The target is an archaeal Lrp/AsnC family transcriptional regulator.

Target sequence: MIDGTDKAIIQILEDNARASFLDVAKQLKISESTARKRIHNLESEGIIKKYSAIIEPVKVGYGSVALVGIDVISERFLSVAKALTEFDNVKFVATCTGDHMLMVEIWMEKPYELRNFISEKIAKLEGVIRTCPAIINEKLKG

Starting antibody Fv, with heavy chain (HC) and light chain (LC) each numbered sequentially: VH: QVQLVQSGAEVKKPGASVKVSCKASGYTSTYIIISWVRQAPGQGLEWMGWIILKNGNTNYAQKLQGRVTMTTDTSTSTAYMELRSLRSDDTAVYYCARRMGPMSQFFLLWGRGTLVTVSS VL: DIQMTQSPSSVSASVGDRVTITCRASQGIYDELAWYQQKPGKAPKLLIYAADLLKSGVPSRFSGSGSGTDFTLTISSLQPEDFATYYCQQGLEEPLTFGGGTKVEIK

Structure prediction before any mutation:
């Protein structure tokens, strides 16, 4: 169970993953020892999974970014999901209800590379029924 | 349901190499830090380094730099540790362990160990 | 490198006894210390992390204390299943280092 202090720590780290134990302690007016122990416990419980930067894709050479809905025959669902997680340029994989069974976010340098990746790598995975790409023009949050 | 499954015992001659595997069974997340720790017979524990399962980034103990290579196979969720130019004092049980987290350098979950015996 | 010194190297105790094991770091490590239990032929098992936080599922008879350089593992009432070797480990900086171990033997 997490309490109000844990929630505040999580929010600080969501806003600035580079915050040190001391920075967190100062912001919350708690001891550094308390911040340290709380963060270790949040990692131990799996509440904090990892720390990451949020990257602007175009500024690092990824000119084509898409969300892709993927429909899969039921018996292949888990194997397709696992295969999707293994592509380095697939930045997000989720299982979903609604219009699609899987949603992925794909980063590619050029639009033709994105189309080829979808047609030659994803659509050819055994059990994939359909792919439904949506090109991201601009992420306004996240 | 989550466990680390290691390859079986090995007997090697001095100068040979050994490659130990560690499969992360039952995990759904691809971001896992696998650490390697060895224990010579009747001795304590010695940290060897770590590898990030998803991307293969490594850091090796300075003492072993040049002799150790750690790799991953993300399709099978398996980490490998290869130790080259084996000596008799490399005889040990080799453990893989999951690190608790990026800020938490403690060993949350351990494999059962792989005995590597180096003898002439 | 941060060196970890455990004492005693072994202790004989009876079921029900209070057992205390100490661990000293060669420099300050804040509370970045873990304790492990290892039974013969088995992998180590995490008991305590961050000096005094009990790992989920570990019996409450185990407790940790200390900060800086001096740390203590206490077993408040020794049970037959506590026969094992106990190791401390600093998690502050690489190379991550372990104490030499303390063997707890049941009288």
């Amino acid at each position: 169970m997490i309490d109000g202090t844990d929630k505040a720590i999580i929010q600080i780290l969501e806003d600035n993953a580079r915050a040190s134990f001391l920075d967190v302690a100062k912001q919350l007016k708690i001891s550094e020892s308390t911040a340290r122990k709380r963060i270790h416990n949040l990692e131990s419980e799996g509440i904090i999974k990892k720390y990451s930067a949020i990257i602007e894709p175009v500024k690092v050479g990824y000119g084509s970014v898409a969300l892709v809905g993927i429909d899969v025959i039921s018996e292949r669902f888990l194997s397709v999901a696992k295969a999707l997680t293994e592509f380095d340029n697939v930045k997000f994989v989720a299982t979903c209800t609604g219009d699609h069974m899987l949603m992925v976010e794909i980063w590619m340098e050029k639009p033709y590379e994105l189309r080829n990746f979808i047609s030659e790598k994803i659509a050819k995975l055994e059990g994939v029924i359909r792919t439904c790409p949506a090109i991201i023009n601009e992420k306004l949050k996240g | 349901q989550v466990q680390l499954v290691q390859s079986g015992a090995e007997v090697k001659k001095p100068g040979a190499s050994v490659k130990v595997s560690c499969k992360a069974s039952g995990y759904t997340s691809t971001y896992i830090i696998i650490s390697w720790v060895r224990q010579a017979p009747g001795q304590g524990l010695e940290w060897m380094g770590w590898i990030i399962l998803k991307n293969g980034n490594t850091n090796y103990a300075q003492k072993l730099q040049g002799r150790v290579t750690m790799t991953t196979d993300t399709s099978t969720s398996t980490a490998y540790m290869e130790l080259r130019s084996l000596r008799s004092d490399d005889t040990a049980v080799y453990y893989c362990a999951r690190r608790m987290g990026p800020m938490s350098q403690f060993f949350l979950l351990w494999g059962r160990g792989t005995l590597v015996t180096v003898s002439s | 490198d941060i060196q970890m010194t455990q004492s005693p190297s072994s202790v004989s105790a009876s079921v029900g006894d209070r057992v205390t094991i100490t661990c000293r770091a060669s420099q300050g490590i804040y509370d970045e210390l873990a304790w492990y239990q290892q039974k013969p032929g088995k992998a180590p098992k995490l008991l305590i992390y961050a000096a005094d936080l009990l790992k989920s599922g570990v019996p409450s008879r185990f407790s940790g204390s200390g900060s800086g350089t001096d740390f203590t593992l206490t077993i408040s009432s020794l049970q037959p299943e506590d026969f094992a070797t106990y190791y401390c480990q600093q998690g502050l900086e690489e190379p991550l280092t372990f104490g030499g171990g303390t063997k707890v033997e049941i009288k």

All structures and outcomes here were computed, so better and worse refer to predictions, not measured affinities.

## Variant 1: HC 31, LC 30

Y to D at both HC position 31 and LC position 30 made predicted binding far weaker. The rings had rested against target K50 and R36, respectively. Aspartate offered complementary charge but much less surface, and no reliable binding pose emerged.

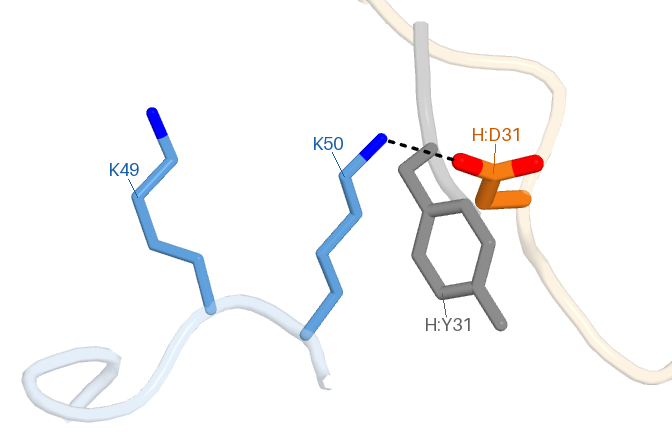
Y to D at HC 31 near target K49 and K50, with the old side chain gray, the new orange and target residues blue. Only one of the repeated predictions is pictured each time, with dashes for its possible hydrogen bonds; some don't hold up in repeat predictions, and the text doesn't count them.

## Variant 2: HC 104, LC 52

With S to W at HC position 104 and D to N at LC position 52, predicted affinity fell sharply. HC S104 had hydrogen-bonded to target H40 and E43, while LC D52 had formed a salt bridge with target K37. Added bulk or lost charge could explain why the model could no longer place the antibody confidently.

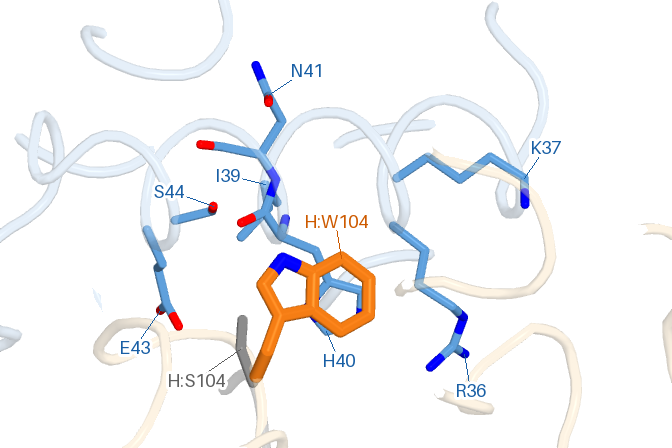
S to W at HC 104, overlaid on the earlier pose, near target H40 and E43.

## Variant 3: HC 100, 103, 105

Three HC substitutions, M to I at position 100, M to Y at 103 and Q to R at 105, were together far inferior by the score. In this CDR-H3 loop, M100 had lain against target S44 and M103 against target F21, E43 and Y51; Q105 had no lasting contact. The pose became uncertain, perhaps because stiffer side chains fitted less readily than flexible methionines.

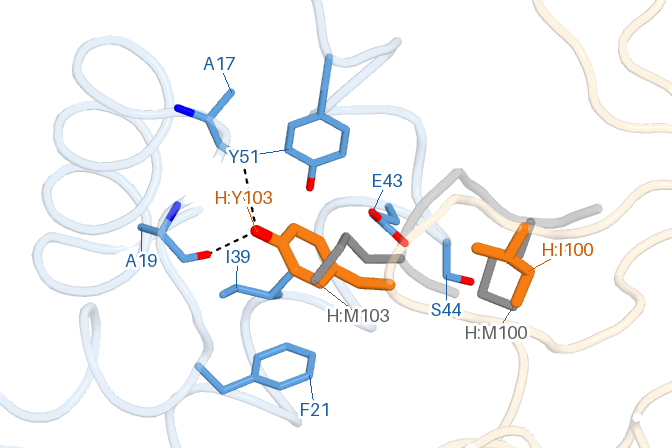
M to Y at HC 103 and M to I at HC 100, with target F21, E43, S44 and Y51.

## Variant 4: HC 104, LC 30, 51

S to G at HC position 104, Y to F at LC position 30 and A to N at LC position 51 were predicted to weaken binding greatly. Glycine removed the hydroxyl facing target H40 and E43, phenylalanine kept the ring that had met target R36, and asparagine enlarged a residue that had only grazed target K37. No dependable pose remained to separate these effects.

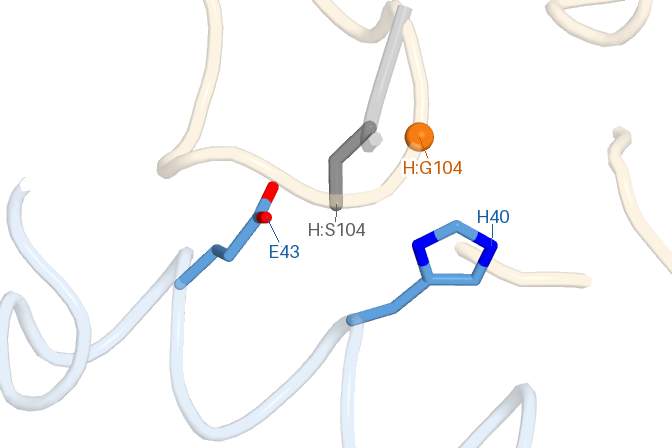
S to G at HC 104, overlaid on the earlier pose, with target H40 and E43.

## Variant 5: HC 104

S to Y at HC position 104, alone, was predicted to bind far worse. This substitution sufficed to leave the pose unresolved. Tyrosine keeps a hydroxyl but carries it much farther from the backbone, suggesting that target H40 and E43 need a hydrogen-bonding partner at serine's short reach.

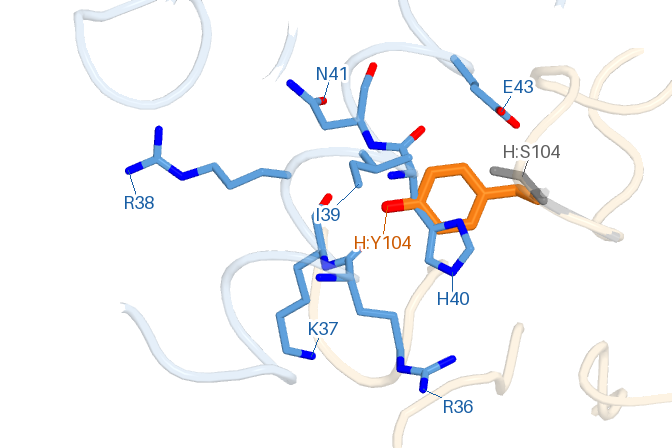
S to Y at HC 104, overlaid on the earlier pose, near target H40 and E43.

## Variant 6: HC 101, LC 31

Predicted affinity fell steeply with G to Y at HC position 101 and D to E at LC position 31. HC G101 had brushed target E43, and LC D31 had hydrogen-bonded to target S33 and formed salt bridges with target R36 and K37. Both replacements were larger, so crowding was possible, but no trustworthy pose was found. The starting design remained the best design so far.

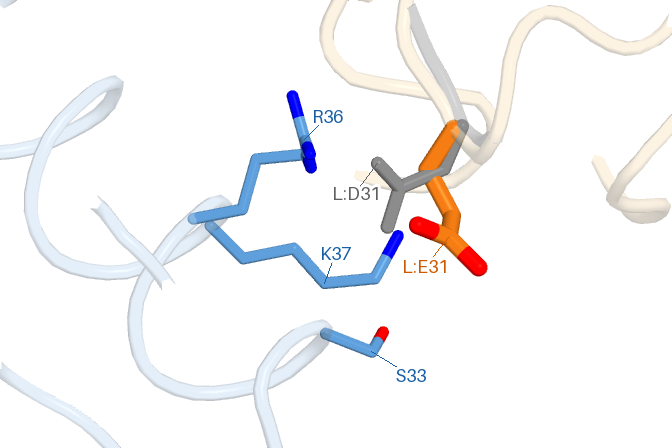
D to E at LC 31, overlaid on the earlier pose, with target S33, R36 and K37.

## Variant 7: LC 31

D to I at LC position 31 was predicted to strengthen binding, giving a new best design so far. Isoleucine packed against target S33, R36 and K37, giving up aspartate's polar bonds; a backbone hydrogen bond from LC A50 to target K37 also disappeared. Arginine and lysine have long hydrocarbon stems, and covering these may have been worth more than pairing with their charged tips.

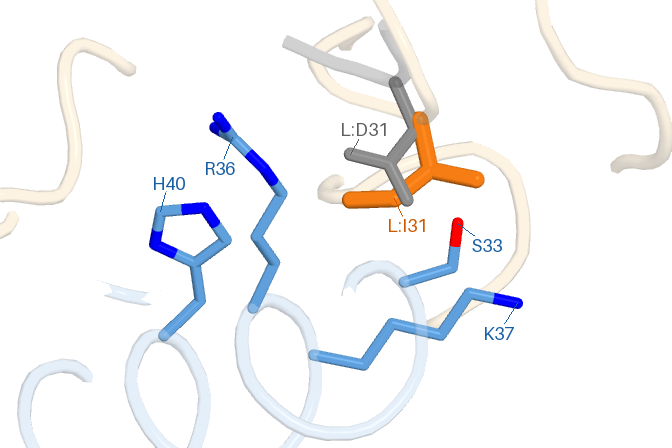
D to I at LC 31, with target S33, R36 and K37.

## Variant 8: HC 106, LC 53, 92

F to H at HC position 106, L to M at LC position 53 and L to K at LC position 92 left predicted binding much weaker. The original residues had packed against target H40, packed against target K37 and skimmed target R36, respectively. Lost hydrophobic contact or repulsion near target R36 could have contributed, though the pose was too uncertain to tell.

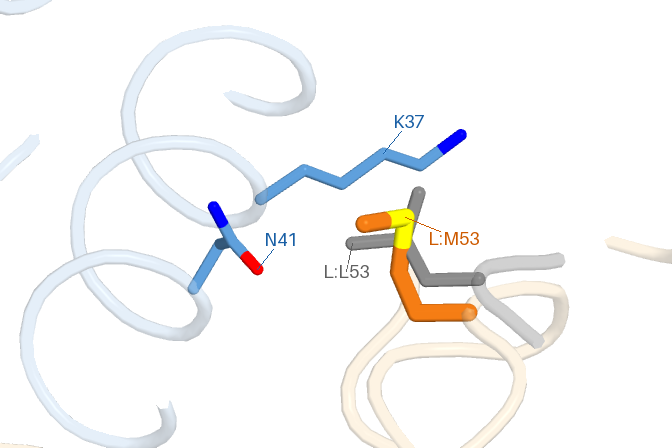
L to M at LC 53, with target K37 and N41.

## Variant 9: HC 100, LC 30, 31

The variant with M to G at HC position 100, Y to D at LC position 30 and I to N at LC position 31 was greatly inferior by the score. It reduced the nonpolar surface that had met target S44, E32, S33, R36 and K37, and no convincing pose formed. LC D30 might also have repelled target E32, which the tyrosine touched in the best design so far.

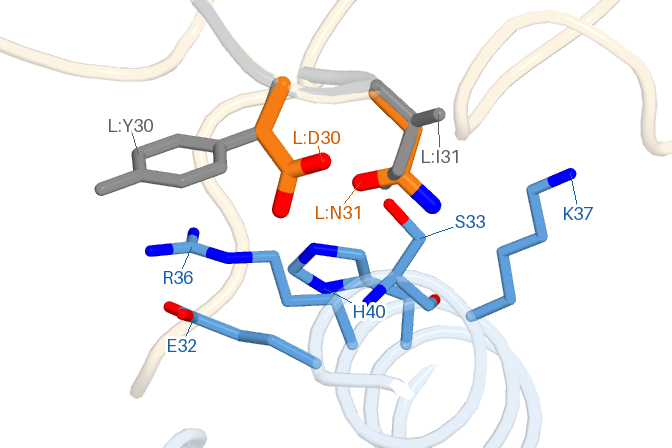
I to N at LC 31 and Y to D at LC 30, overlaid on the earlier pose, near target E32, R36 and K37.

## Variant 10: HC 29, LC 30

With S to Y at HC position 29 and Y to K at LC position 30, predicted affinity rose, and both were carried forward. LC K30 replaced packing against target E32 and R36 with a salt bridge to target E32, despite lying near the like-charged R36. HC 29 had no stable contact before or after, making the salt bridge the likelier explanation, although lysine was not tested alone.

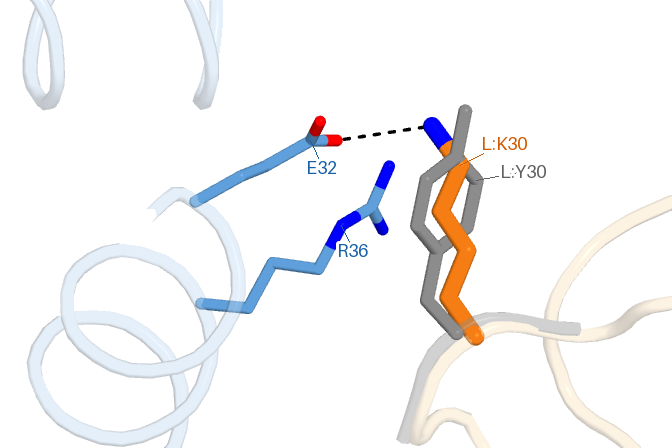
Y to K at LC 30, with target E32 and R36.

## Variant 11: LC 31

I to A at LC position 31 was predicted to bind much worse. Alanine scarcely reached target R36 and K37 and lost isoleucine's contact with target S33. New packing by LC K30 on target R36 and LC A50 on target H40 did not compensate. Being nonpolar was apparently insufficient without the bulk to fill the space.

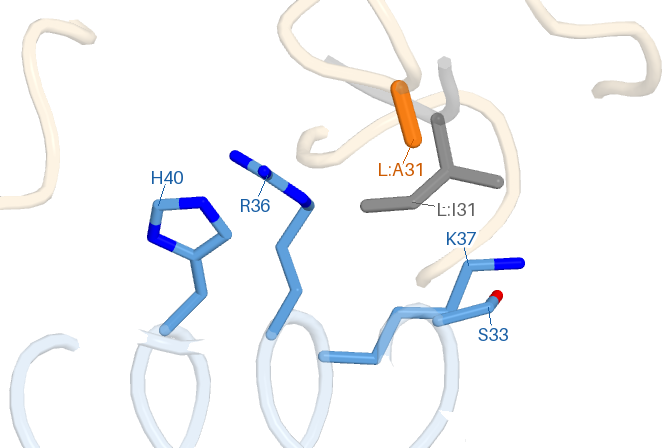
I to A at LC 31, with target S33, R36 and K37.

## Variant 12: LC 32

E to Y at LC position 32 was predicted to weaken binding severely. The glutamate had nestled against target R36 and H40, forming a salt bridge with the former and a hydrogen bond with the latter. A neutral, bulkier ring probably could not serve both partners, and no credible pose was obtained.

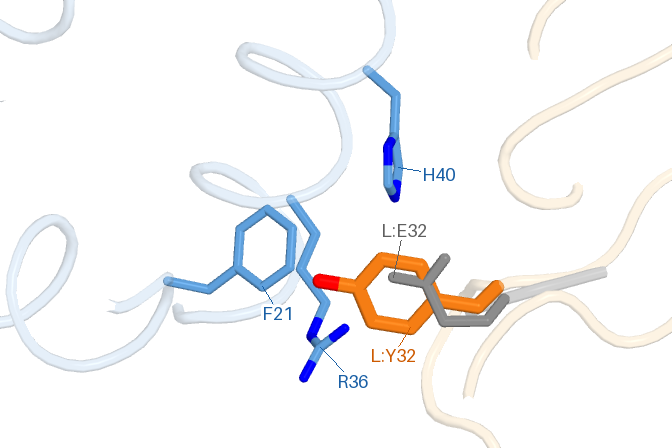
E to Y at LC 32, overlaid on the earlier pose, with target F21, R36 and H40.

## Variant 13: HC 103, 105, LC 49

M to R at HC position 103, Q to R at HC position 105 and Y to F at LC position 49 were together superior by the score, and all were kept. Like methionine, HC R103 packed against target F21 and Y51 and made a backbone hydrogen bond to target E43. It lost one to target H40 but gained hydrogen bonds to the backbone of target A17 and A19.

HC R105 made no persistent contact, while LC F49 retained packing on target H40 and S44 but lost tyrosine's contacts with target N41. The longer reach of HC R103 was a plausible, though unisolated, source of the gain.

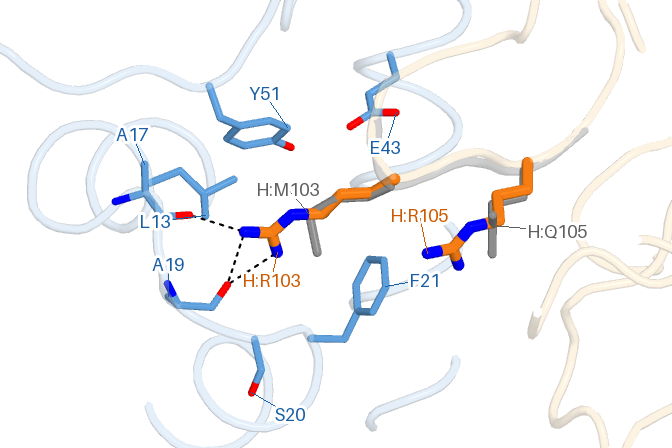
M to R at HC 103 and Q to R at HC 105, with target A17, A19, F21 and Y51.

## Variant 14: HC 30, 104

T to L at HC position 30 with S to L at HC position 104 made predicted affinity fall far below that of the best design so far. HC T30 had no regular contact, whereas leucine at 104 could not reproduce serine's side-chain hydrogen bonding at target H40 and E43. That loss was the likelier reason the pose became unreliable.

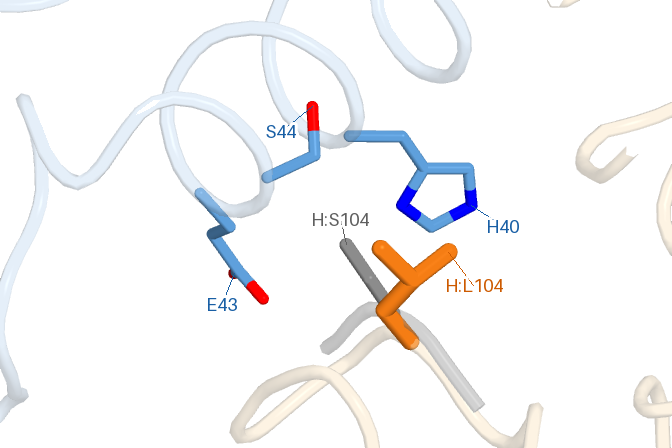
S to L at HC 104, with target H40, E43 and S44.

## Variant 15: HC 27, 104

Predicted binding was far weaker with Y to F at HC position 27 and S to L at HC position 104. HC Y27 had not steadily engaged the target, and again no pose was well supported. The same result with a different companion substitution strengthened the case against leucine at 104.

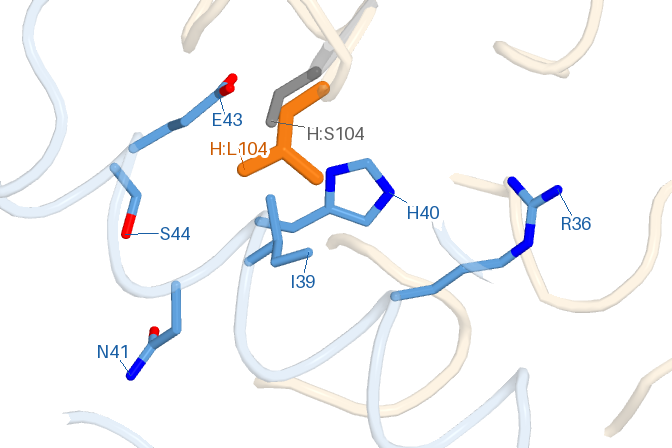
S to L at HC 104, overlaid on the earlier pose, near target H40 and E43.

## Variant 16: HC 27, 101, LC 31

Y to K at HC position 27, G to N at HC position 101 and I to K at LC position 31 were predicted to bind considerably worse. LC K31 put positive charge where isoleucine had met target R36 and K37, and HC N101 added a side chain near target E43. Repulsion or crowding was plausible, but without a secure pose no substitution could be singled out.

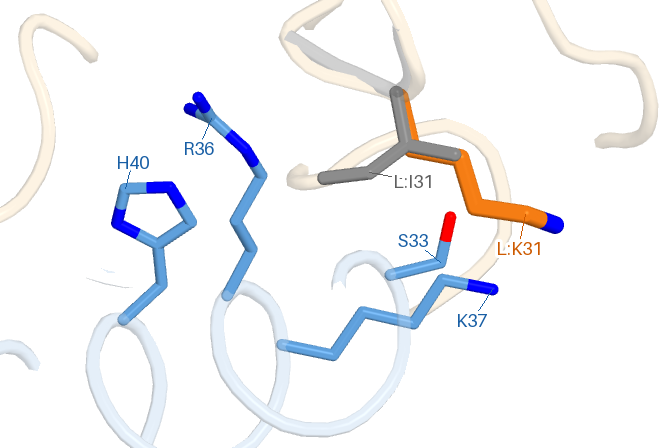
I to K at LC 31, overlaid on the earlier pose, with target S33, R36 and K37.

## The overall best design

Variant 13 was best overall, carrying HC Y29, R103 and R105 and LC K30, I31 and F49. It was predicted to bind far better than the starting design, with moderate confidence in the modelled interface.

Final sequences: VH: QVQLVQSGAEVKKPGASVKVSCKASGYTYTYIIISWVRQAPGQGLEWMGWIILKNGNTNYAQKLQGRVTMTTDTSTSTAYMELRSLRSDDTAVYYCARRMGPRSRFFLLWGRGTLVTVSS VL: DIQMTQSPSSVSASVGDRVTITCRASQGIKIELAWYQQKPGKAPKLLIFAADLLKSGVPSRFSGSGSGTDFTLTISSLQPEDFATYYCQQGLEEPLTFGGGTKVEIK

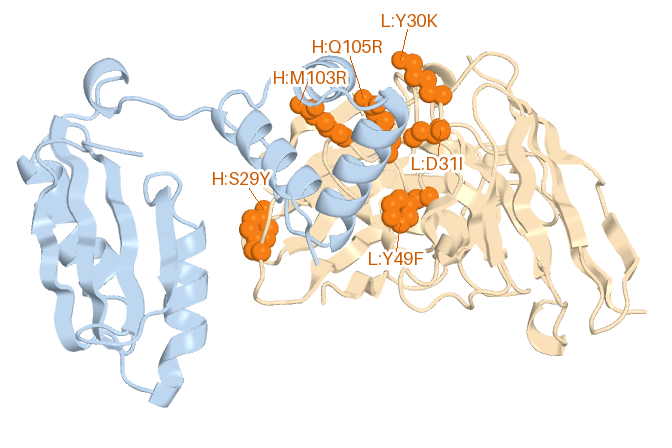
The final complex, with the target pale blue, the antibody pale orange and side chains differing from the start as orange spheres.

The predictions favored close complementarity along the target helix running from E32 to S44. Single substitutions gave the clearest evidence: small, hydrogen-bonding serine at HC 104 for target H40 and E43, glutamate at LC 32 for target R36 and H40, and a sizeable hydrophobic side chain at LC 31 across target S33, R36 and K37.

More tentatively, they favored lysine at LC 30 opposite target E32, and arginine at HC 103 reaching past target F21 and Y51 to the backbone of A17 and A19. Supporting contacts came from HC Y31, M100, P102 and F106 and LC F49, D52 and L53, none tested alone.

The predictions argued against replacing HC S104, shrinking LC I31 to alanine or exchanging LC E32 for tyrosine. Enlarging HC G101 and placing aspartate at LC 30 were also disfavored, though only in combinations.